Interviewer: The target is NAD(P)H dehydrogenase (quinone) from Sphingobacteriaceae: MEKKNILVINGHPDKESFNQLIADRYIDTAVSFGANVRSLMLGELDFDPNLKYGYRKRMELEPDLLMALDNILWSDHLVWVHPLWWWSYPAVMKGFIDRLFLPTIAFESREDGSYNKLFSGRTARIICTADTSEEDYIEQYKGSAFLQLKEGTLEFCGITPVYTTYLSPIYQVGKERLDHYLEIVSKTAEEDIHRLNMSK

The starting binder is a nanobody: QVQLQESGGGLVQPGGSLRLSCAASGFTFRIIESYWVRQAPEKGLEWVSTIRWSDGSTYYKDSVKGRFTVSRDNAKNTLYLQMNSLKPEDAAQYYCATLALGKRLGLYRGQGTQVTVSS

The predicted pose of the binder on its target:
Amino acid sequence: MEKKNILVINGHPDKESFNQLIADRYIDTAVSFGANVRSLMLGELDFDPNLKYGYRKRMELEPDLLMALDNILWSDHLVWVHPLWWWSYPAVMKGFIDRLFLPTIAFESREDGSYNKLFSGRTARIICTADTSEEDYIEQYKGSAFLQLKEGTLEFCGITPVYTTYLSPIYQVGKERLDHYLEIVSKTAEEDIHRLNMSK
Amino acid sequence: QVQLQESGGGLVQPGGSLRLSCAASGFTFRIIESYWVRQAPEKGLEWVSTIRWSDGSTYYKDSVKGRFTVSRDNAKNTLYLQMNSLKPEDAAQYYCATLALGKRLGLYRGQGTQVTVSS
Repeated sequence: MEKKNILVINGHPDKESFNQLIADRYIDTAVSFGANVRSLMLGELDFDPNLKYGYRKRMELEPDLLMALDNILWSDHLVWVHPLWWWSYPAVMKGFIDRLFLPTIAFESREDGSYNKLFSGRTARIICTADTSEEDYIEQYKGSAFLQLKEGTLEFCGITPVYTTYLSPIYQVGKERLDHYLEIVSKTAEEDIHRLNMSK
Repeated sequence: QVQLQESGGGLVQPGGSLRLSCAASGFTFRIIESYWVRQAPEKGLEWVSTIRWSDGSTYYKDSVKGRFTVSRDNAKNTLYLQMNSLKPEDAAQYYCATLALGKRLGLYRGQGTQVTVSS
């Protein structure tokens, strides 16, 4: 059986965050079920997060962005771990997406107005941490970070299906609650690996 | 898949010139962009130049502008870096990386070629 390639991306800028513990738990579980795993800590990448010229002209891809692109292209499944900040994800993660998910790299236009989706053949999971309840996030704020990341970014570029996990609250909860979240992460990683191994 | 072979490195005196080549081979593919990066001893990787294959647009690190010229030969799928007026600080292992679309998009990197500048 050919091993599956998993890329775990921590979108939290702080490597000492609970998001890093989530990433570590996902990694450890995926390895224990036979996956090849790579990780990116976006806060440690050296790149300019500003898409200075928009699409008017191409900025160079710094070596860390080239390495990140190589990891995306290597992967069968991407895991995005991020906090819910201002109903979205952190600035460094938005900058990463703006700088790398570019025309001709992640998608390209066809003459009929449709798009070639250059990251196709991959699936993803989003693991979002928050203090707001999932019910309020969905009902009051329309699941806005998932609309942006899952639909507007990942699926637009061909990464599908995209699964979501929402963990709340995380602020000032006890260790047993956090351990429970990590157990959910382990079970989720096991489910993802089993599903990947069942597809041909 | 696409394989990359760098060549053209060597020893040169300050002020000298070298021409690096990076030949791409493999199954049918379309090259999108190519990059030269370098690594000096005990330093991280450093971007040097980029060429977009569709329109030939080129971009350079400021410290090499006017001395280095990146180019490509579409017929041979070969990337070049002409390095003139070489300085000791240009000494490094030089790598080419190429973003190419075959069945799937891939980023390919060669093994590198050494450039040494000494008097």

How does it sit?

Designer: Every structure and outcome here is computed, and none rests on measured binding. Numbering runs sequentially along each chain, without an antibody scheme.

In the binder's CDR3, Leu99, Leu101, Leu105 and Leu107 cover a patch including target Leu66, Leu73, Ile105 and Leu118. In CDR1, Arg30 and Glu33 form salt bridges with target Glu108 and Arg58, respectively. Framework Leu45 and Trp47 rest against target Pro63.

Interviewer: What does R52I do in CDR2?

Designer: Binder Arg52 lies near target Arg58. The mutant scores above the start and becomes the current lead. Ile52 only grazes Arg58, while binder Tyr59 gains contact with target Lys57. Removing repulsion between positive charges probably helps.

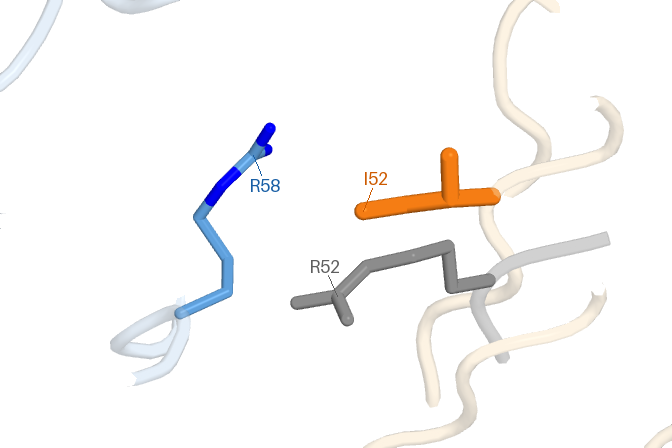
R52I beside target Arg58, with the old side chain gray, the new one orange and the target blue. Each close-up shows one of several predicted models, with close polar atoms joined by dashes; the description keeps to bonds found in a majority of the models.

Interviewer: And I32L+W53Y?

Designer: Binder Ile32 touches target Thr104, while Trp53 has no steady partner. This pair scores above the current lead and is carried forward. Leu32 reaches target Leu118, and Tyr53 stays unengaged. Binder Glu33 and Ile52 gain packing against target Ile105 and Arg58, respectively. The fit may be closer, but this mutant cannot separate the substitutions.

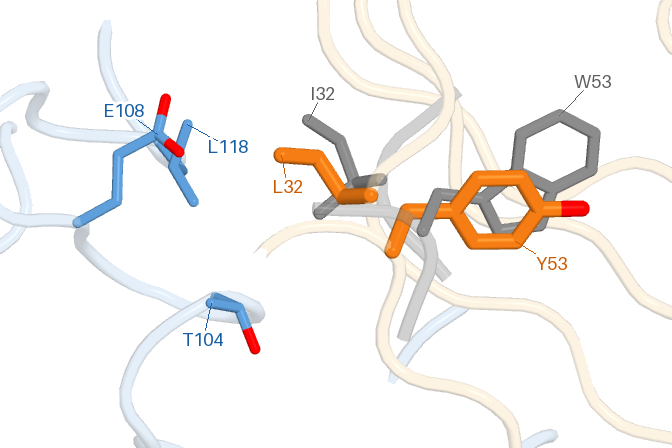
I32L+W53Y with target Thr104, Glu108 and Leu118.

Interviewer: What about I52Q+R104F?

Designer: Binder Ile52 rests on target Arg58 and Thr104. Binder Arg104, although near target Arg122, forms a salt bridge with target Asp76 and a hydrogen bond to the Ser75 backbone. The mutant scores far below the current lead. No reliable pose emerges, so lost polar bonds are only a possible cause.

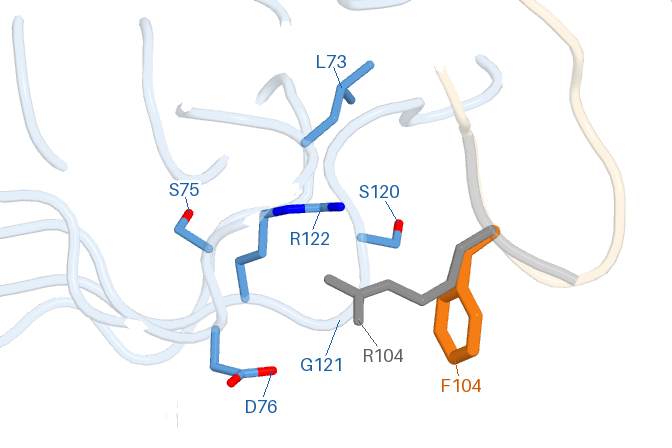
R104F with target Ser75, Asp76 and Arg122.

Interviewer: How does I52W+L105W fare?

Designer: Ile52 meets target Arg58 and Thr104, and Leu105 nestles against target Leu73, Leu118 and Phe119. It scores far below the current lead, with no dependable placement. Either tryptophan could be too bulky.

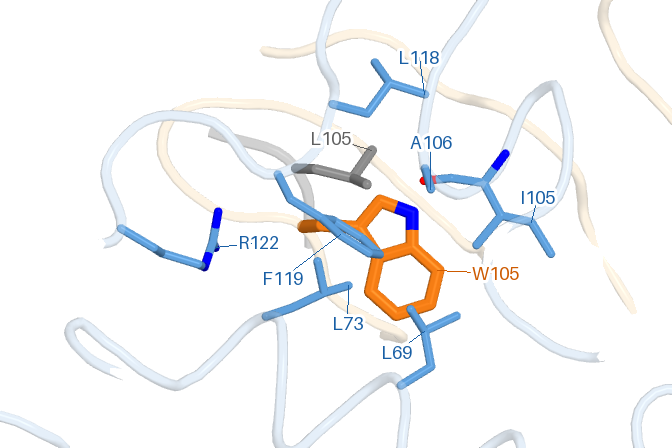
L105W, laid onto the earlier design's pose, with target Leu73, Leu118 and Phe119.

Interviewer: And I52L+L107F?

Designer: Besides Ile52, on target Arg58 and Thr104, this changes Leu107, which lies on the target helix at Leu66 and Asp70. The pair scores below the current lead. Phe107 adds target Leu69, but Leu52 only brushes its partners, and binder Arg104 loses its salt bridge. Either new shape might disturb the fit.

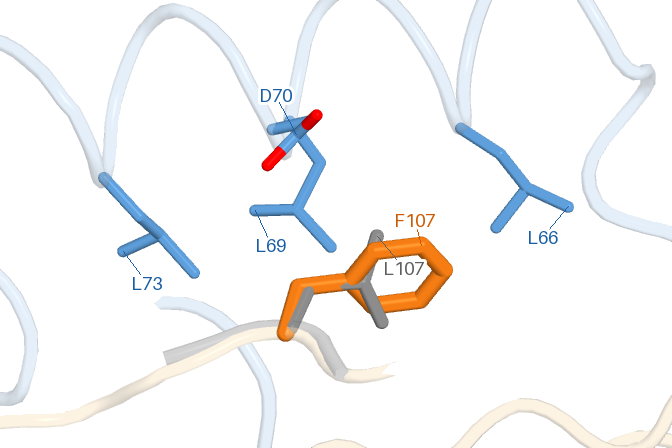
L107F with target Leu66, Leu69 and Asp70.

Interviewer: What happens with the reversion L32I?

Designer: Binder Leu32 contacts target Leu118. Restoring isoleucine scores below the current lead. It returns to target Thr104, and binder Glu33 loses its packing on target Thr104 and Ile105. With Tyr53 unchanged, this isolates a benefit of leucine, whose branching probably suits the site better.

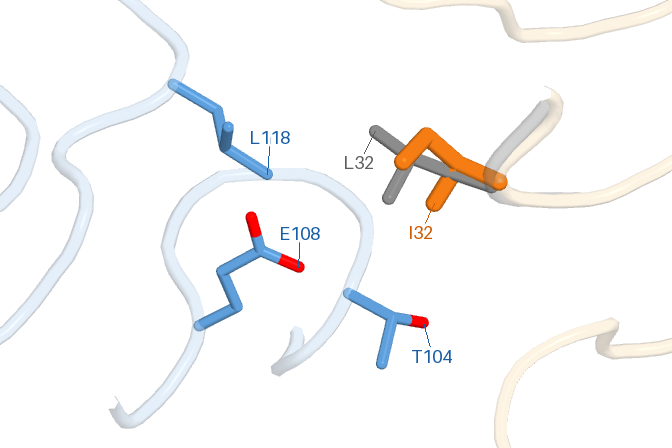
L32I with target Thr104, Glu108 and Leu118.

Interviewer: And L105W alone?

Designer: Leu105 sits against target Leu73, Leu118 and Phe119. Tryptophan by itself scores far below the current lead. Only the Leu118 contact survives, suggesting that the large ring cannot settle into this hydrophobic cluster.

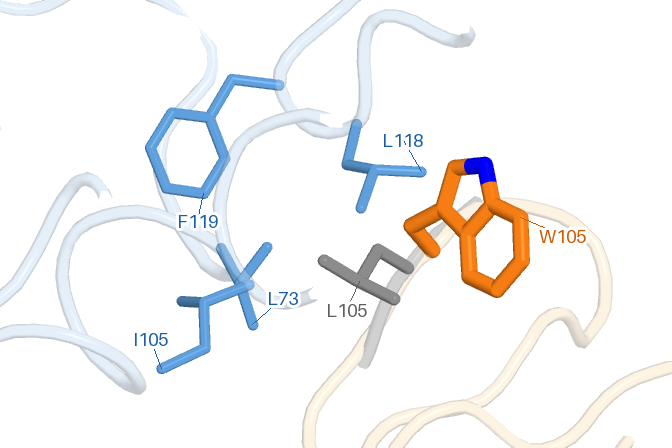
L105W with target Leu73, Leu118 and Phe119.

Interviewer: What does L107N do?

Designer: It replaces the leucine lying on target Leu66 and Asp70, and scores far below the current lead. Asn107 hydrogen-bonds to Asp70, binder Lys61 pairs with target Glu60, and the binder's Leu105 backbone bonds to target Arg122. However, binder Glu33 and Tyr35 both lose some packing. The polar gains apparently cannot repay the lost nonpolar contact.

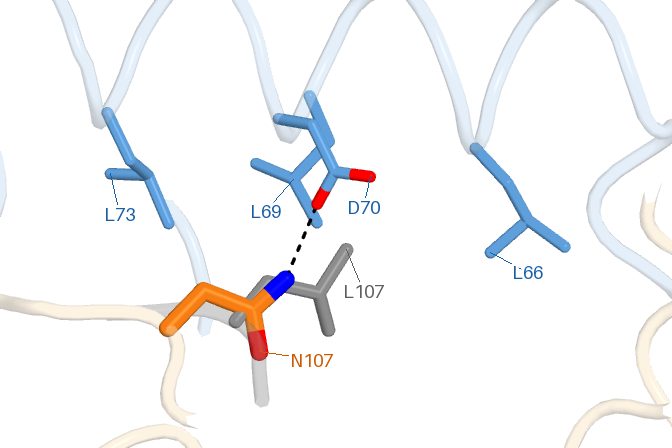
L107N with target Leu66 and Asp70.

Interviewer: How about I52L+R104G?

Designer: Ile52 touches target Arg58 and Thr104, while Arg104 bonds to target Ser75 and Asp76. Together the substitutions score far below the current lead. Leu52 makes only glancing contact, and Gly104 holds nothing steadily. Glycine removes the bonding side chain and may loosen the loop, though its share is not isolated.

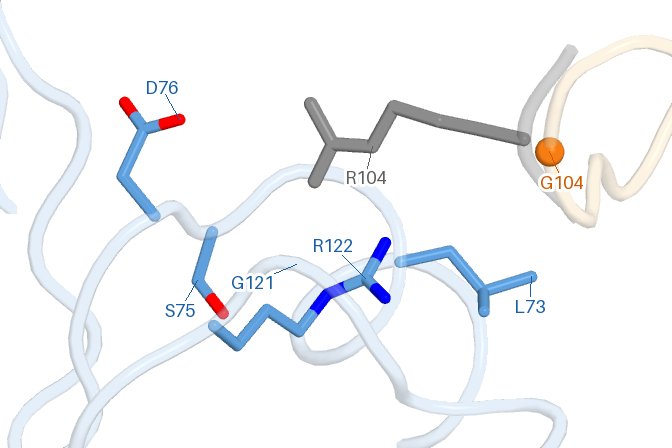
R104G with target Ser75, Asp76 and Arg122.

Interviewer: And I52H+L101F?

Designer: Ile52 lies against target Arg58 and Thr104, whereas Leu101 now just skims target Leu118. This mutant scores far below the current lead. His52 hardly reaches Arg58. Phe101 settles on Leu118, but binder Leu32 loses that contact and Glu33 loses packing. The ring may displace Leu32, or histidine may be responsible.

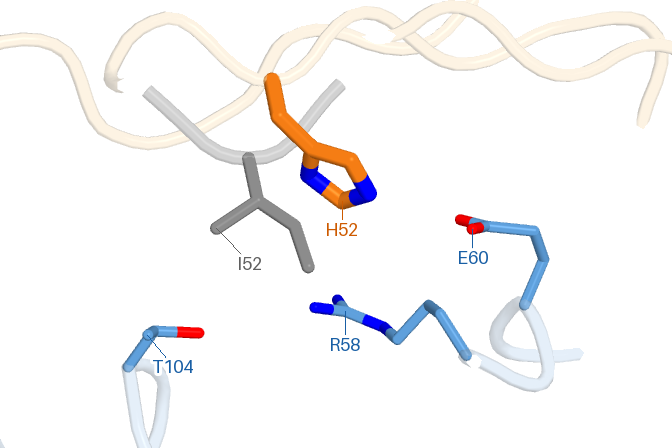
I52H with target Arg58, Glu60 and Thr104.

Interviewer: What comes of L101I+L107V?

Designer: Leu101 grazes target Leu118, and Leu107 covers target Leu66 and Asp70. The combination scores far below the current lead. Ile101 remains marginal, and Val107 trades Asp70 for target Leu69. Binder Leu32 and Glu33 lose packing, and Arg104 loses its bond to target Ser75. Branching nearer the backbone, at either position, may shift the binder.

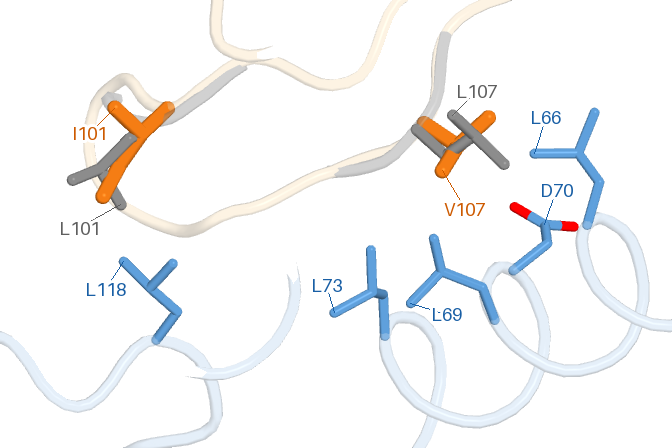
L101I+L107V with target Leu66, Leu69, Asp70 and Leu118.

Interviewer: And R30Y?

Designer: Binder Arg30 has a salt bridge with target Glu108. Tyrosine there scores below the current lead. It hydrogen-bonds to Glu108 and leans against it, and binder Leu32 gains target Thr104, but the charge pair is probably worth more.

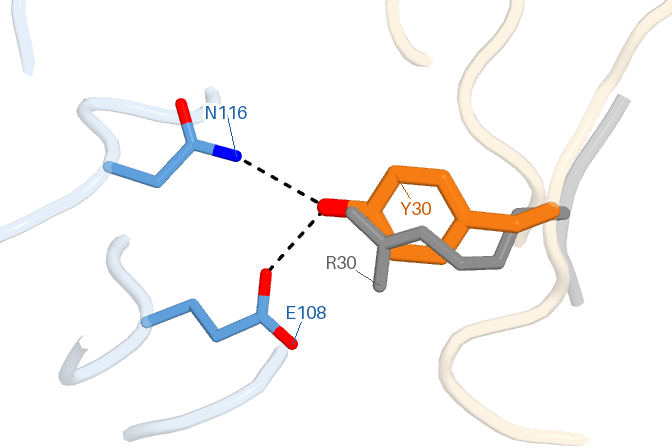
R30Y with target Glu108 and Asn116.

Interviewer: What about Y35W?

Designer: Binder Tyr35 covers target Leu61 and Leu66. The mutant scores about level with the current lead, so tyrosine stays. Trp35 keeps both contacts, although binder Glu33 loses packing on target Thr104. Either aromatic ring seems adequate.

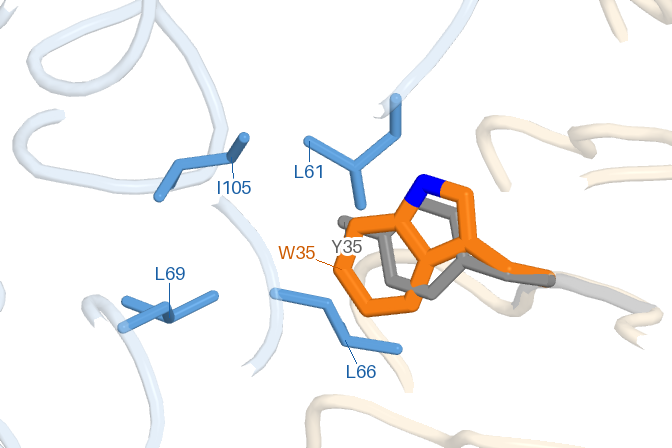
Y35W with target Leu61 and Leu66.

Interviewer: How does F29L+L32K do?

Designer: Binder Phe29 has no lasting target contact, and Leu32 meets target Leu118. The pair scores far below the current lead. Leu29 stays unengaged, while Lys32 touches target Thr104 and forms a salt bridge with target Glu108. Binder Glu33 loses some packing, and Arg104 loses its polar bonds. Lysine may pull the binder out of position, or Leu29 may reshape CDR1.

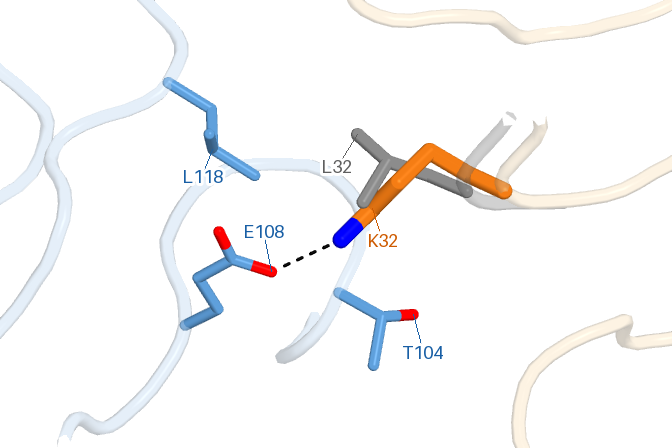
L32K with target Thr104, Glu108 and Leu118.

Interviewer: And L99F?

Designer: Binder Leu99 rests on target Ile105. With phenylalanine, the design scores far below the current lead. Its pose is too uncertain for contacts to explain why, though crowding is plausible.

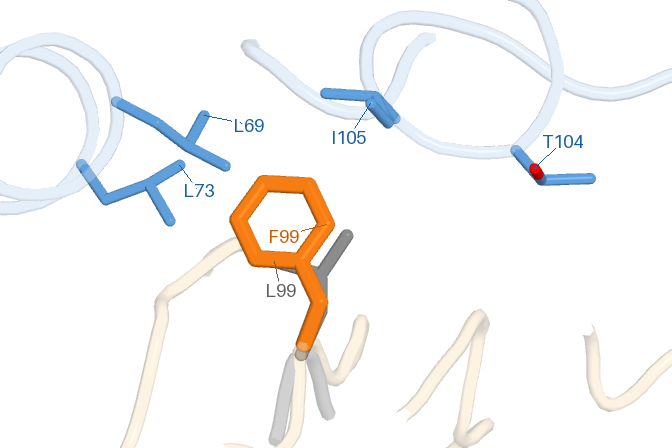
L99F, laid onto the earlier design's pose, with target Leu69, Leu73, Thr104 and Ile105.

Interviewer: Which design is best overall?

Designer: The one carrying I32L+R52I+W53Y, which scores far above the start and has a confidently predicted interface: QVQLQESGGGLVQPGGSLRLSCAASGFTFRILESYWVRQAPEKGLEWVSTIIYSDGSTYYKDSVKGRFTVSRDNAKNTLYLQMNSLKPEDAAQYYCATLALGKRLGLYRGQGTQVTVSS

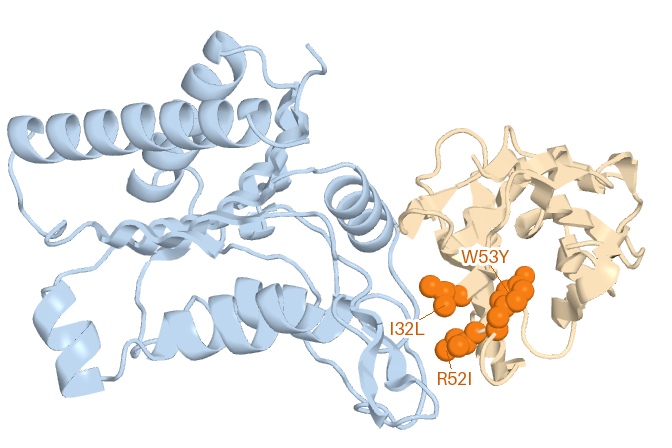
The final complex, with the target pale blue, the binder pale orange and side chains differing from the start as orange spheres.

Interviewer: What does this target want from a binder?

Designer: The predictions favor leucines at binder positions 99, 105 and 107, against the target's hydrophobic patch, and at 32, reaching target Leu118. Position 35 accepts tyrosine or tryptophan. Around that core, they favor binder Arg30, Glu33 and Arg104 paired with target Glu108, Arg58 and Asp76, although Glu33 is never varied and Arg104 never alone. At 52, they prefer neutral isoleucine to an arginine facing target Arg58.

They argue against large rings at 99 and 105, a polar residue at 107, and new contacts that come at the expense of packing elsewhere.